# Side-chain changes in a minibinder against DNA polymerase III subunit alpha

The target is bacterial DNA polymerase III subunit alpha.

Target sequence: MSDIKQQLPQINYFQDEDVLHLLISEETESASIEISPNVTAELNAAGELIGVEILNASHYMRDMILEYIQGKLLNLVRNKV

Starting binder: SLADLSPEEQFLLLLIALWIVLIVKVLKEMLRRAEEAGDEGERESTARQIISFYEKHIKNLEAIIKEEDNPKVKEALRENIEFAEEVIKEQKQ

Predicted structure:
């Protein structure tokens, strides 16, 4: 548990704002671009991705999680029969 | 299979999968925009970032496989590695 979690990128959730921040690199942010209304890419001076900010994160991530779990549950049911 | 895993193990695998999917979605949109703009430098830089991210993912999965005793979990992780390797090959071509 702890070994795997320490290998994951740093994830921060700001509950009051419903914002999820994914830290890829601890470099200074030089720019940002809006990938979609909910998702902003954070870039260094070379234009490389160093972080991702997700707005309305509970709804955005819920939809992604549900789709992923739904696919896994369907495969498990089919494989067990 | 995944049903044989503890809830903790299932949750960690889910987080790993969602993390990869999320980052790659962002990088692929950046790649698409660079292609539309005709920005060859940004296209190549972004493509290399996708490769690098999948290479890190493979190394993480290989580390998990080394610690895993359940052959069904190992098989699922190896299938994910094979997918990542195919993506890397396509990006390098």
């Amino acid at each position: 548990m702890s070994d795997i979690k320490q290998q994951l990128p740093q994830i921060n959730y700001f509950q009051d704002e419903d914002v999820l921040h994914l830290l890829i690199s601890e470099e200074t942010e030089s720019a940002s671009i809006e990938i979609s209304p909910n998702v902003t890419a954070e870039l260094n001076a070379a234009g490389e991705l160093i972080g991702v900010e997700i707005l309305n994160a509970s709804h955005y991530m819920r939809d992604m999680i549900l789709e992923y779990i739904q696919g896994k549950l369907l495969n498990l049911v089919r494989n067990k029969v | 299979s995944l049903a044989d895993l503890s809830p903790e193990e299932q949750f960690l695998l889910l987080l790993i999968a969602l993390w990869i999917v999320l980052i790659v979605k962002v990088l692929k949109e950046m790649l698409r925009r660079a292609e539309e703009a005709g920005d060859e430098g940004e296209r190549e830089s972004t493509a290399r970032q996708i490769i690098s991210f999948y290479e890190k993912h493979i190394k993480n999965l290989e580390a998990i496989i080394k610690e895993e005793d359940n052959p069904k979990v190992k098989e699922a992780l190896r299938e994910n590695i094979e997918f990542a390797e195919e993506v890397i090959k396509e990006q390098k071509q």

All structures and binding effects described here are computed rather than measured.

1. The first candidate is L14F+R33Q, both in binder helix 1. L14 rests against target I65 and I69, while R33 hydrogen-bonds to the backbone of target E34 and I35. With these changes, the binder is predicted to bind about as before. The pose shifts, F14 meets target M61, M64, I65, Y68 and L73, and Q33 loses the hydrogen bonds. A gain may offset a loss, or neither may matter much. The starting sequence remains the working design.

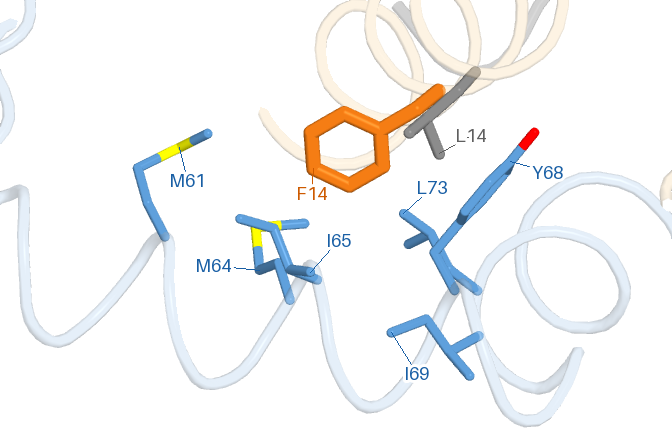
L14F near target M64, I65 and Y68, with the old side chain gray, the new one orange and target residues blue. In every panel, a dashed line is a polar contact in that particular model; a bond that most other predictions lack is treated as absent in the text.

2. I64V shortens a helix 2 side chain that touches target I4. When it is introduced into the working design, predicted binding holds steady. Valine still reaches I4, which suggests that the extra carbon of isoleucine adds little. The change is not kept.

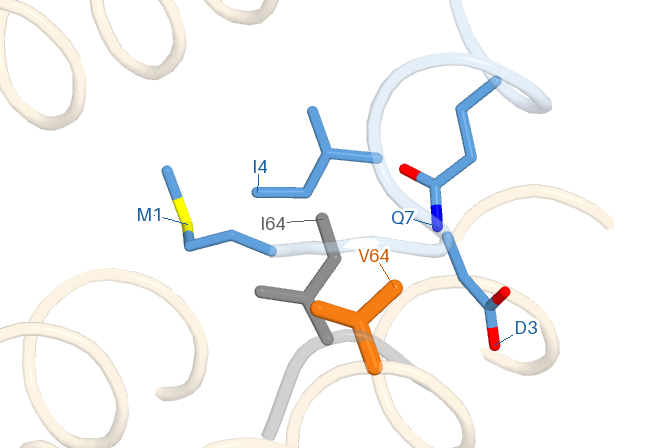
I64V near target I4 and Q7, with the old binder superimposed on the new pose.

3. L27W+M30L alters helix 1 where L27 contacts target L49 and M30 contacts target L43. In this event, affinity is expected to fall sharply. No reliable pose emerges, so contacts cannot explain the result. The bulky tryptophan may not fit, but its effect cannot be separated from that of M30L. Both are dropped.

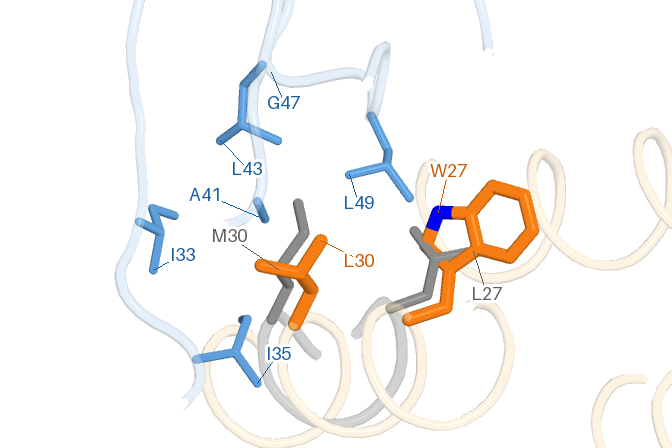
L27W+M30L among target I35, L43 and L49.

4. In I16L+N60S, binder I16 lies against target L8, and N60, in helix 2, only grazes target Q7. Per the model, the pair probably does not alter affinity. L16 keeps the L8 contact, as might be expected of a similar hydrocarbon side chain. S60 hydrogen-bonds to Q7, perhaps merely replacing bonds to water. The working design stays as it is.

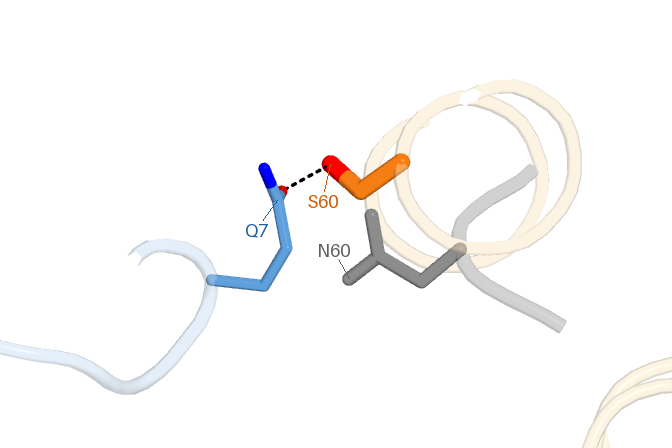
N60S beside target Q7.

5. W19Y replaces a helix 1 tryptophan that sits against target P9 and L22. Against the target, it makes for a far better binder in the prediction. The pose shifts, and Y19 lies against target Q10, I11 and L22 while hydrogen-bonding to the backbone of target L23. Binder F11, L12 and L15 gain contacts with target I4, Q7 and L8, respectively, although binder L18 loses target M64 and I65. The smaller ring probably allows a better seating that combines packing with a polar anchor. W19Y enters the working design.

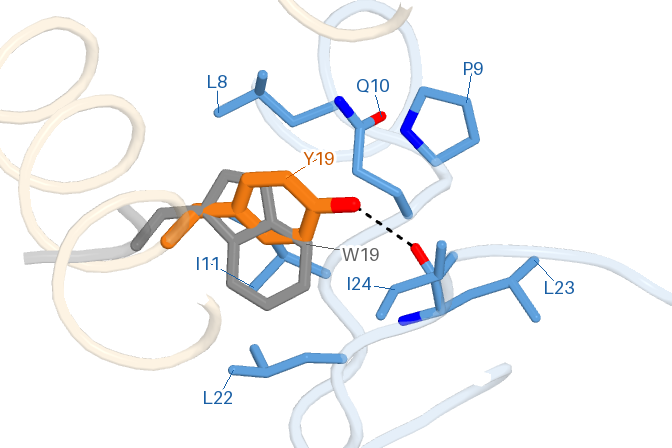
W19Y among target P9, Q10, I11, L22 and L23.

6. I23L+K56E changes I23, which contacts target L22, I24 and V52, and K56, which reaches from helix 2 to hydrogen-bond with the backbone of target I24. For this variant, predicted affinity is greatly decreased relative to the working design. The complex cannot be modelled with confidence. Glutamate cannot donate lysine's hydrogen bond, and leucine branches differently from isoleucine, so either change could be responsible. Neither is retained.

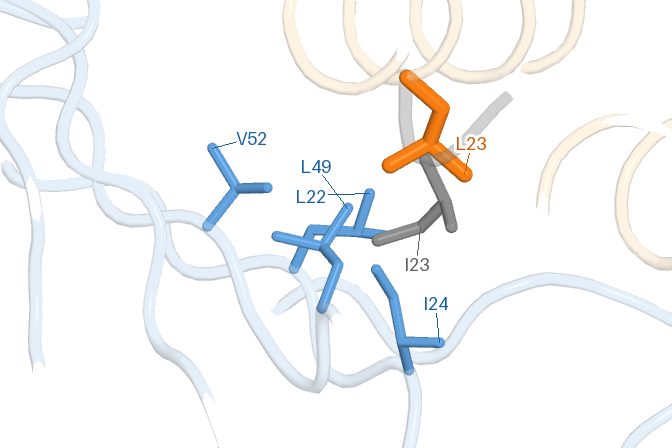
I23L near target L22, I24, L49 and V52.

7. K56R alone replaces the lysine that bonds to the backbone of target I24. With K56R, the modelled binder may well hold the target just as before. Arginine makes the same backbone contact, suggesting that either long, positively charged donor serves here. The working design keeps lysine.

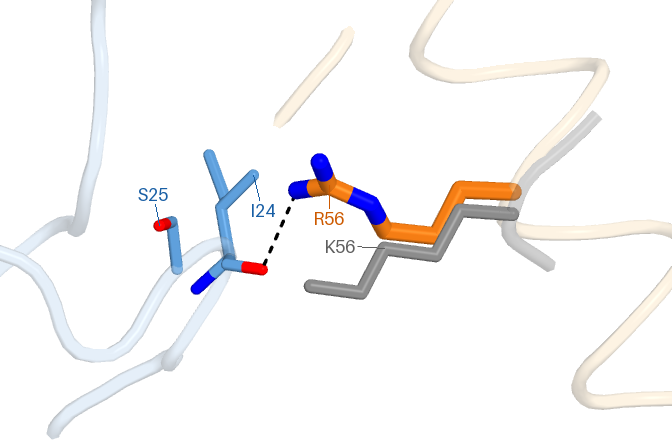
K56R beside target I24 and S25.

8. F11Y+Y19E changes F11, which touches target I4, and Y19, which engages target Q10, I11, L22 and the L23 backbone. When the pair is introduced, predicted binding declines steeply. In a shifted pose, Y11 has no stable contact, and E19 still touches target I11 and L22 but lacks the backbone bond. Binder K56 also loses its hydrogen bond. A charge beside hydrophobic residues is plausibly costly, though F11Y may share the blame. The pair is set aside.

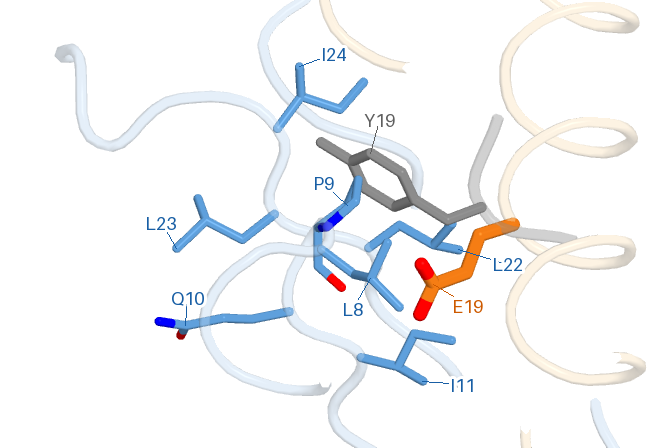
Y19E among target Q10, I11, L22 and L23.

9. L15S puts a small polar residue in place of a helix 1 leucine that contacts target L8. In this event, computed affinity will probably decrease. S15 only brushes target P9 and I11, and binder F11, L12 and I16 lose their respective contacts with target I4, Q7 and L8. Leucine appears to support this whole patch of packing, and it stays.

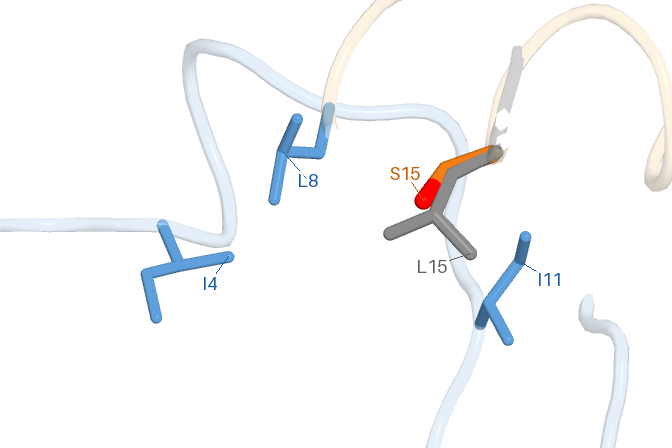
L15S near target I4, L8 and I11.

10. I16T alters the neighboring binder residue, which also leans on target L8. Per the model, it probably lowers affinity by a wide margin. T16 still touches L8, while binder K56 loses its backbone bond and binder L18 gains target I65. These contacts only partly explain so large a drop. Since leucine is tolerated in candidate 4, the position seems to need nonpolar bulk more than an exact shape. I16 is retained.

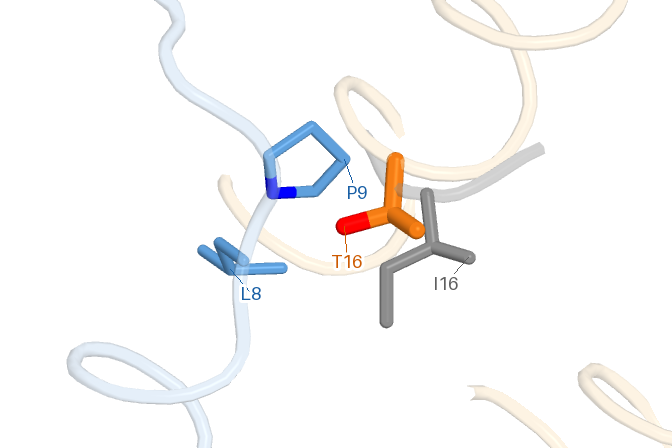
I16T beside target L8 and P9.

11. In L22T+H57Q, binder L22 sits among target L22, I54, Y60, M61 and M64, whereas H57, in helix 2, has no lasting target contact. Against the target, the pair is predicted to make a better binder. T22 touches target L22 and Y60 and hydrogen-bonds to Y60, and binder L18 regains target M64. Q57 makes no lasting contact either. A hydroxyl with a partner may repay the lost packing, although neither change is tested alone. Both join W19Y in the working design.

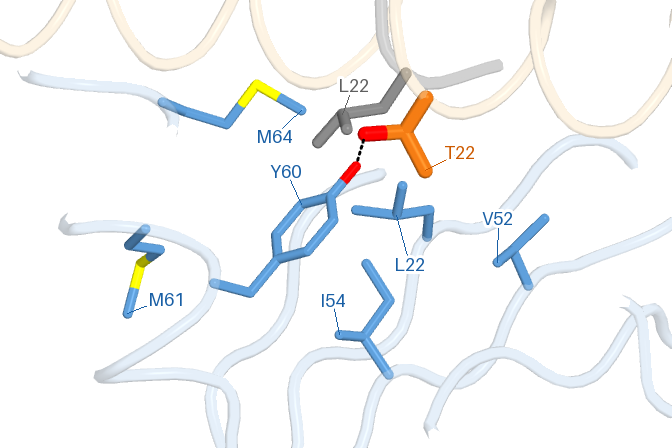
L22T among target L22, I54, Y60, M61 and M64.

12. E29D+L31F changes helix 1 residues that contact target I35 and V81, respectively. For this variant, predicted affinity roughly matches that of the working design. Both contacts persist, and binder Y19, I50 and Q91 add contacts with target L23, V81 and K80, respectively. Target K80 and V81 lie in a terminal loop, where extra packing may be worth little. The changes are not carried forward.

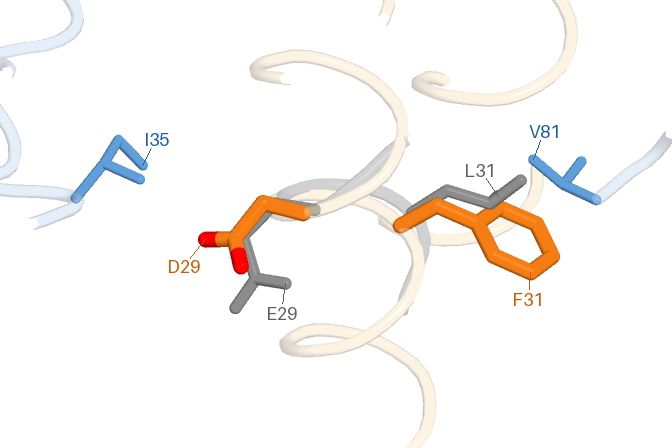
E29D+L31F beside target I35 and V81.

13. Y19Q+R33P replaces the tyrosine that meets target Q10, I11, L22 and L23, and the arginine bonded to the backbone of target E34 and I35. With these changes, the binder is expected to bind far less avidly. There is no trustworthy pose to inspect. Glutamine lacks the aromatic face, while proline cannot make arginine's bonds and may distort helix 1, so both could contribute. Both are discarded.

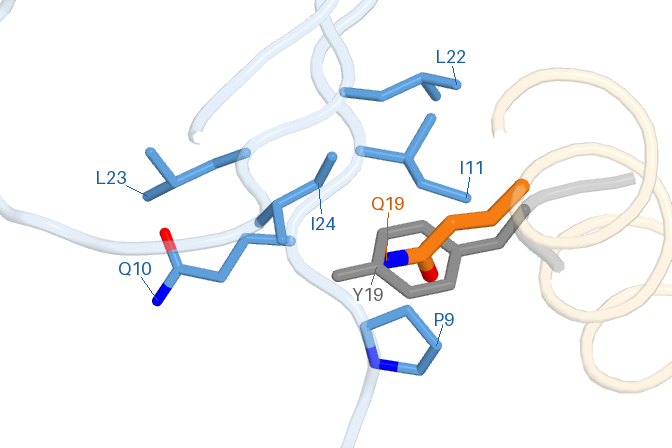
Y19Q near target Q10, I11, L22 and L23.

14. L14V+Y19N shortens L14, now against target I65 and Y68, and removes the ring that lies on target Q10, I11 and L22. When the pair is introduced, modelled binding declines. V14 keeps both partners, but N19 touches only target I11, and the bonds to the backbone of target L23 and I24 disappear. The contacts point toward position 19, without clearing valine. The working design is unchanged.

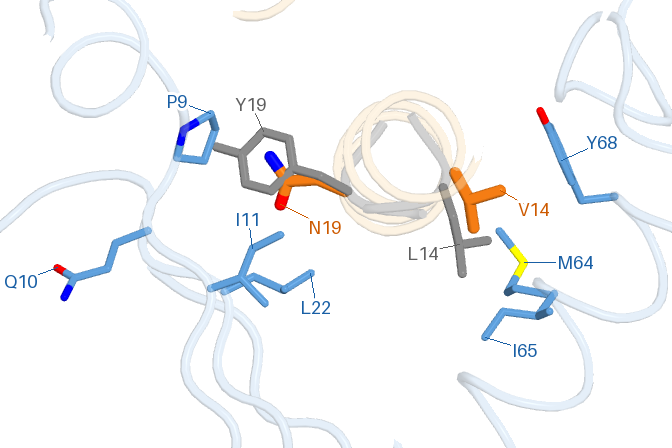
L14V+Y19N with target I11, L22, I65 and Y68.

15. L13A+L14K replaces adjacent leucines that both touch target Y68, with L14 also touching I65. In this event, affinity is predicted to decrease. A13 has no steady partner, K14 lies along target I65, Y68 and I69, and binder K56 loses its hydrogen bond. Lost packing at 13, a charge on a hydrophobic surface at 14, or both may account for the decline. Both leucines stay.

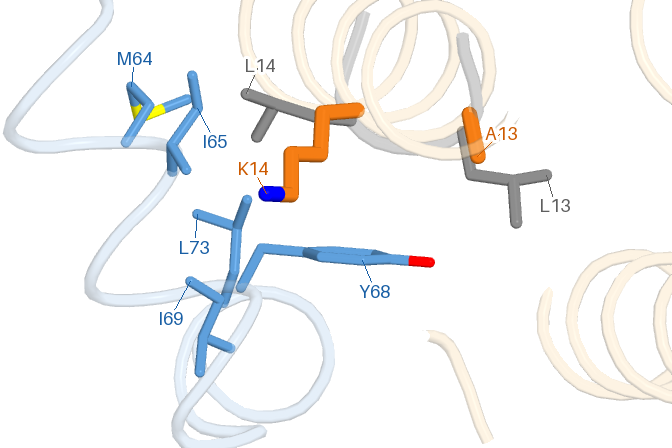
L13A+L14K near target I65, Y68 and I69.

16. L15I+L18E changes L15, against target L8, and L18, against target Y60, M61 and M64. Per the model, the pair probably lowers affinity. The pose shifts, I15 only skims target I11, and binder L12 and I16 lose target L8. E18 keeps target M64 but sits close to target E67. Repulsion between the glutamates and a poorer fit of isoleucine are both plausible causes. Neither change is adopted.

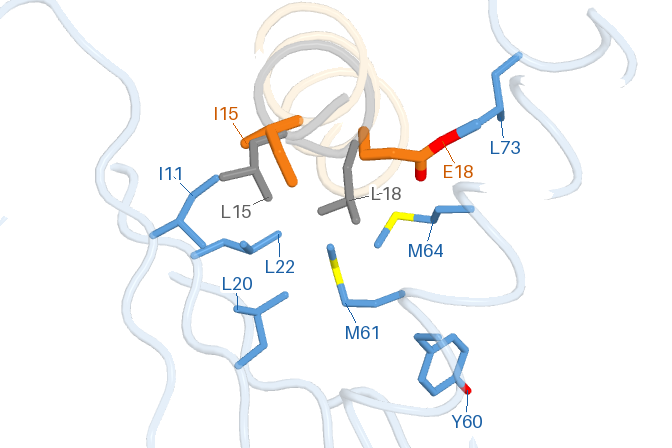
L15I+L18E among target I11, Y60, M61 and M64.

The best design overall is candidate 11, which carries W19Y+L22T+H57Q and is predicted to bind far better than the start, with a confidently modelled interface.

Final binder: SLADLSPEEQFLLLLIALYIVTIVKVLKEMLRRAEEAGDEGERESTARQIISFYEKQIKNLEAIIKEEDNPKVKEALRENIEFAEEVIKEQKQ

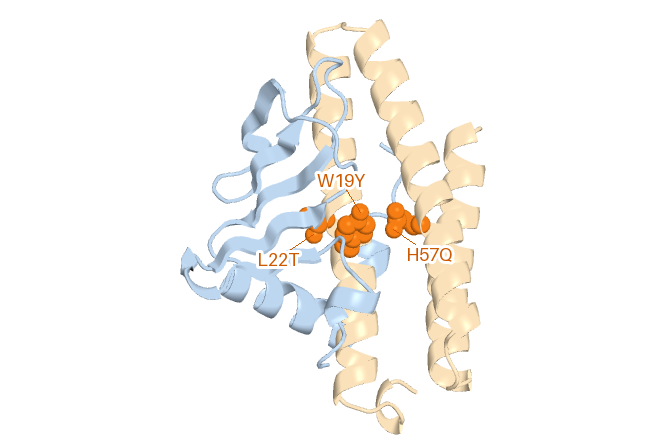
The final complex, with the target pale blue, the binder pale orange and side chains that differ from the start as orange spheres.

The predictions favor a largely hydrophobic helix 1 with a few well-placed hydrogen bonds. The clearest preference is for tyrosine at binder position 19, with its ring against target Q10, I11 and L22 and a bond to the L23 backbone. Tryptophan does much less well, and candidates with glutamate, glutamine or asparagine there all lose ground, though each carries a second change. Target L8 calls for substantial nonpolar side chains, with leucine favored at binder 15 and isoleucine or leucine at 16. Binder leucines 13, 14 and 18 cover the target surface from Y60 to Y68. Beside them, threonine at 22 finds a polar partner in target Y60 and is favored together with glutamine at 57.

Further along the helix, binder V21 meets target M64 and the stretch from L73 to V77, while binder I23, V26, L27 and M30 cover hydrophobic target residues including I24, L43, L49 and V52. Binder K28, R33, Q49 and K56 hydrogen-bond to the target backbone, and either lysine or arginine suits position 56.

The predictions argue against small polar residues at binder 15 and 16. Less certainly, because the evidence comes from paired changes, they disfavor charges at 14, 18 and 19, an acid at 56, tryptophan at 27 and proline at 33. They give little reward for added contacts at the edge of the interface, and favor keeping its nonpolar packing intact and giving each polar group within it a partner.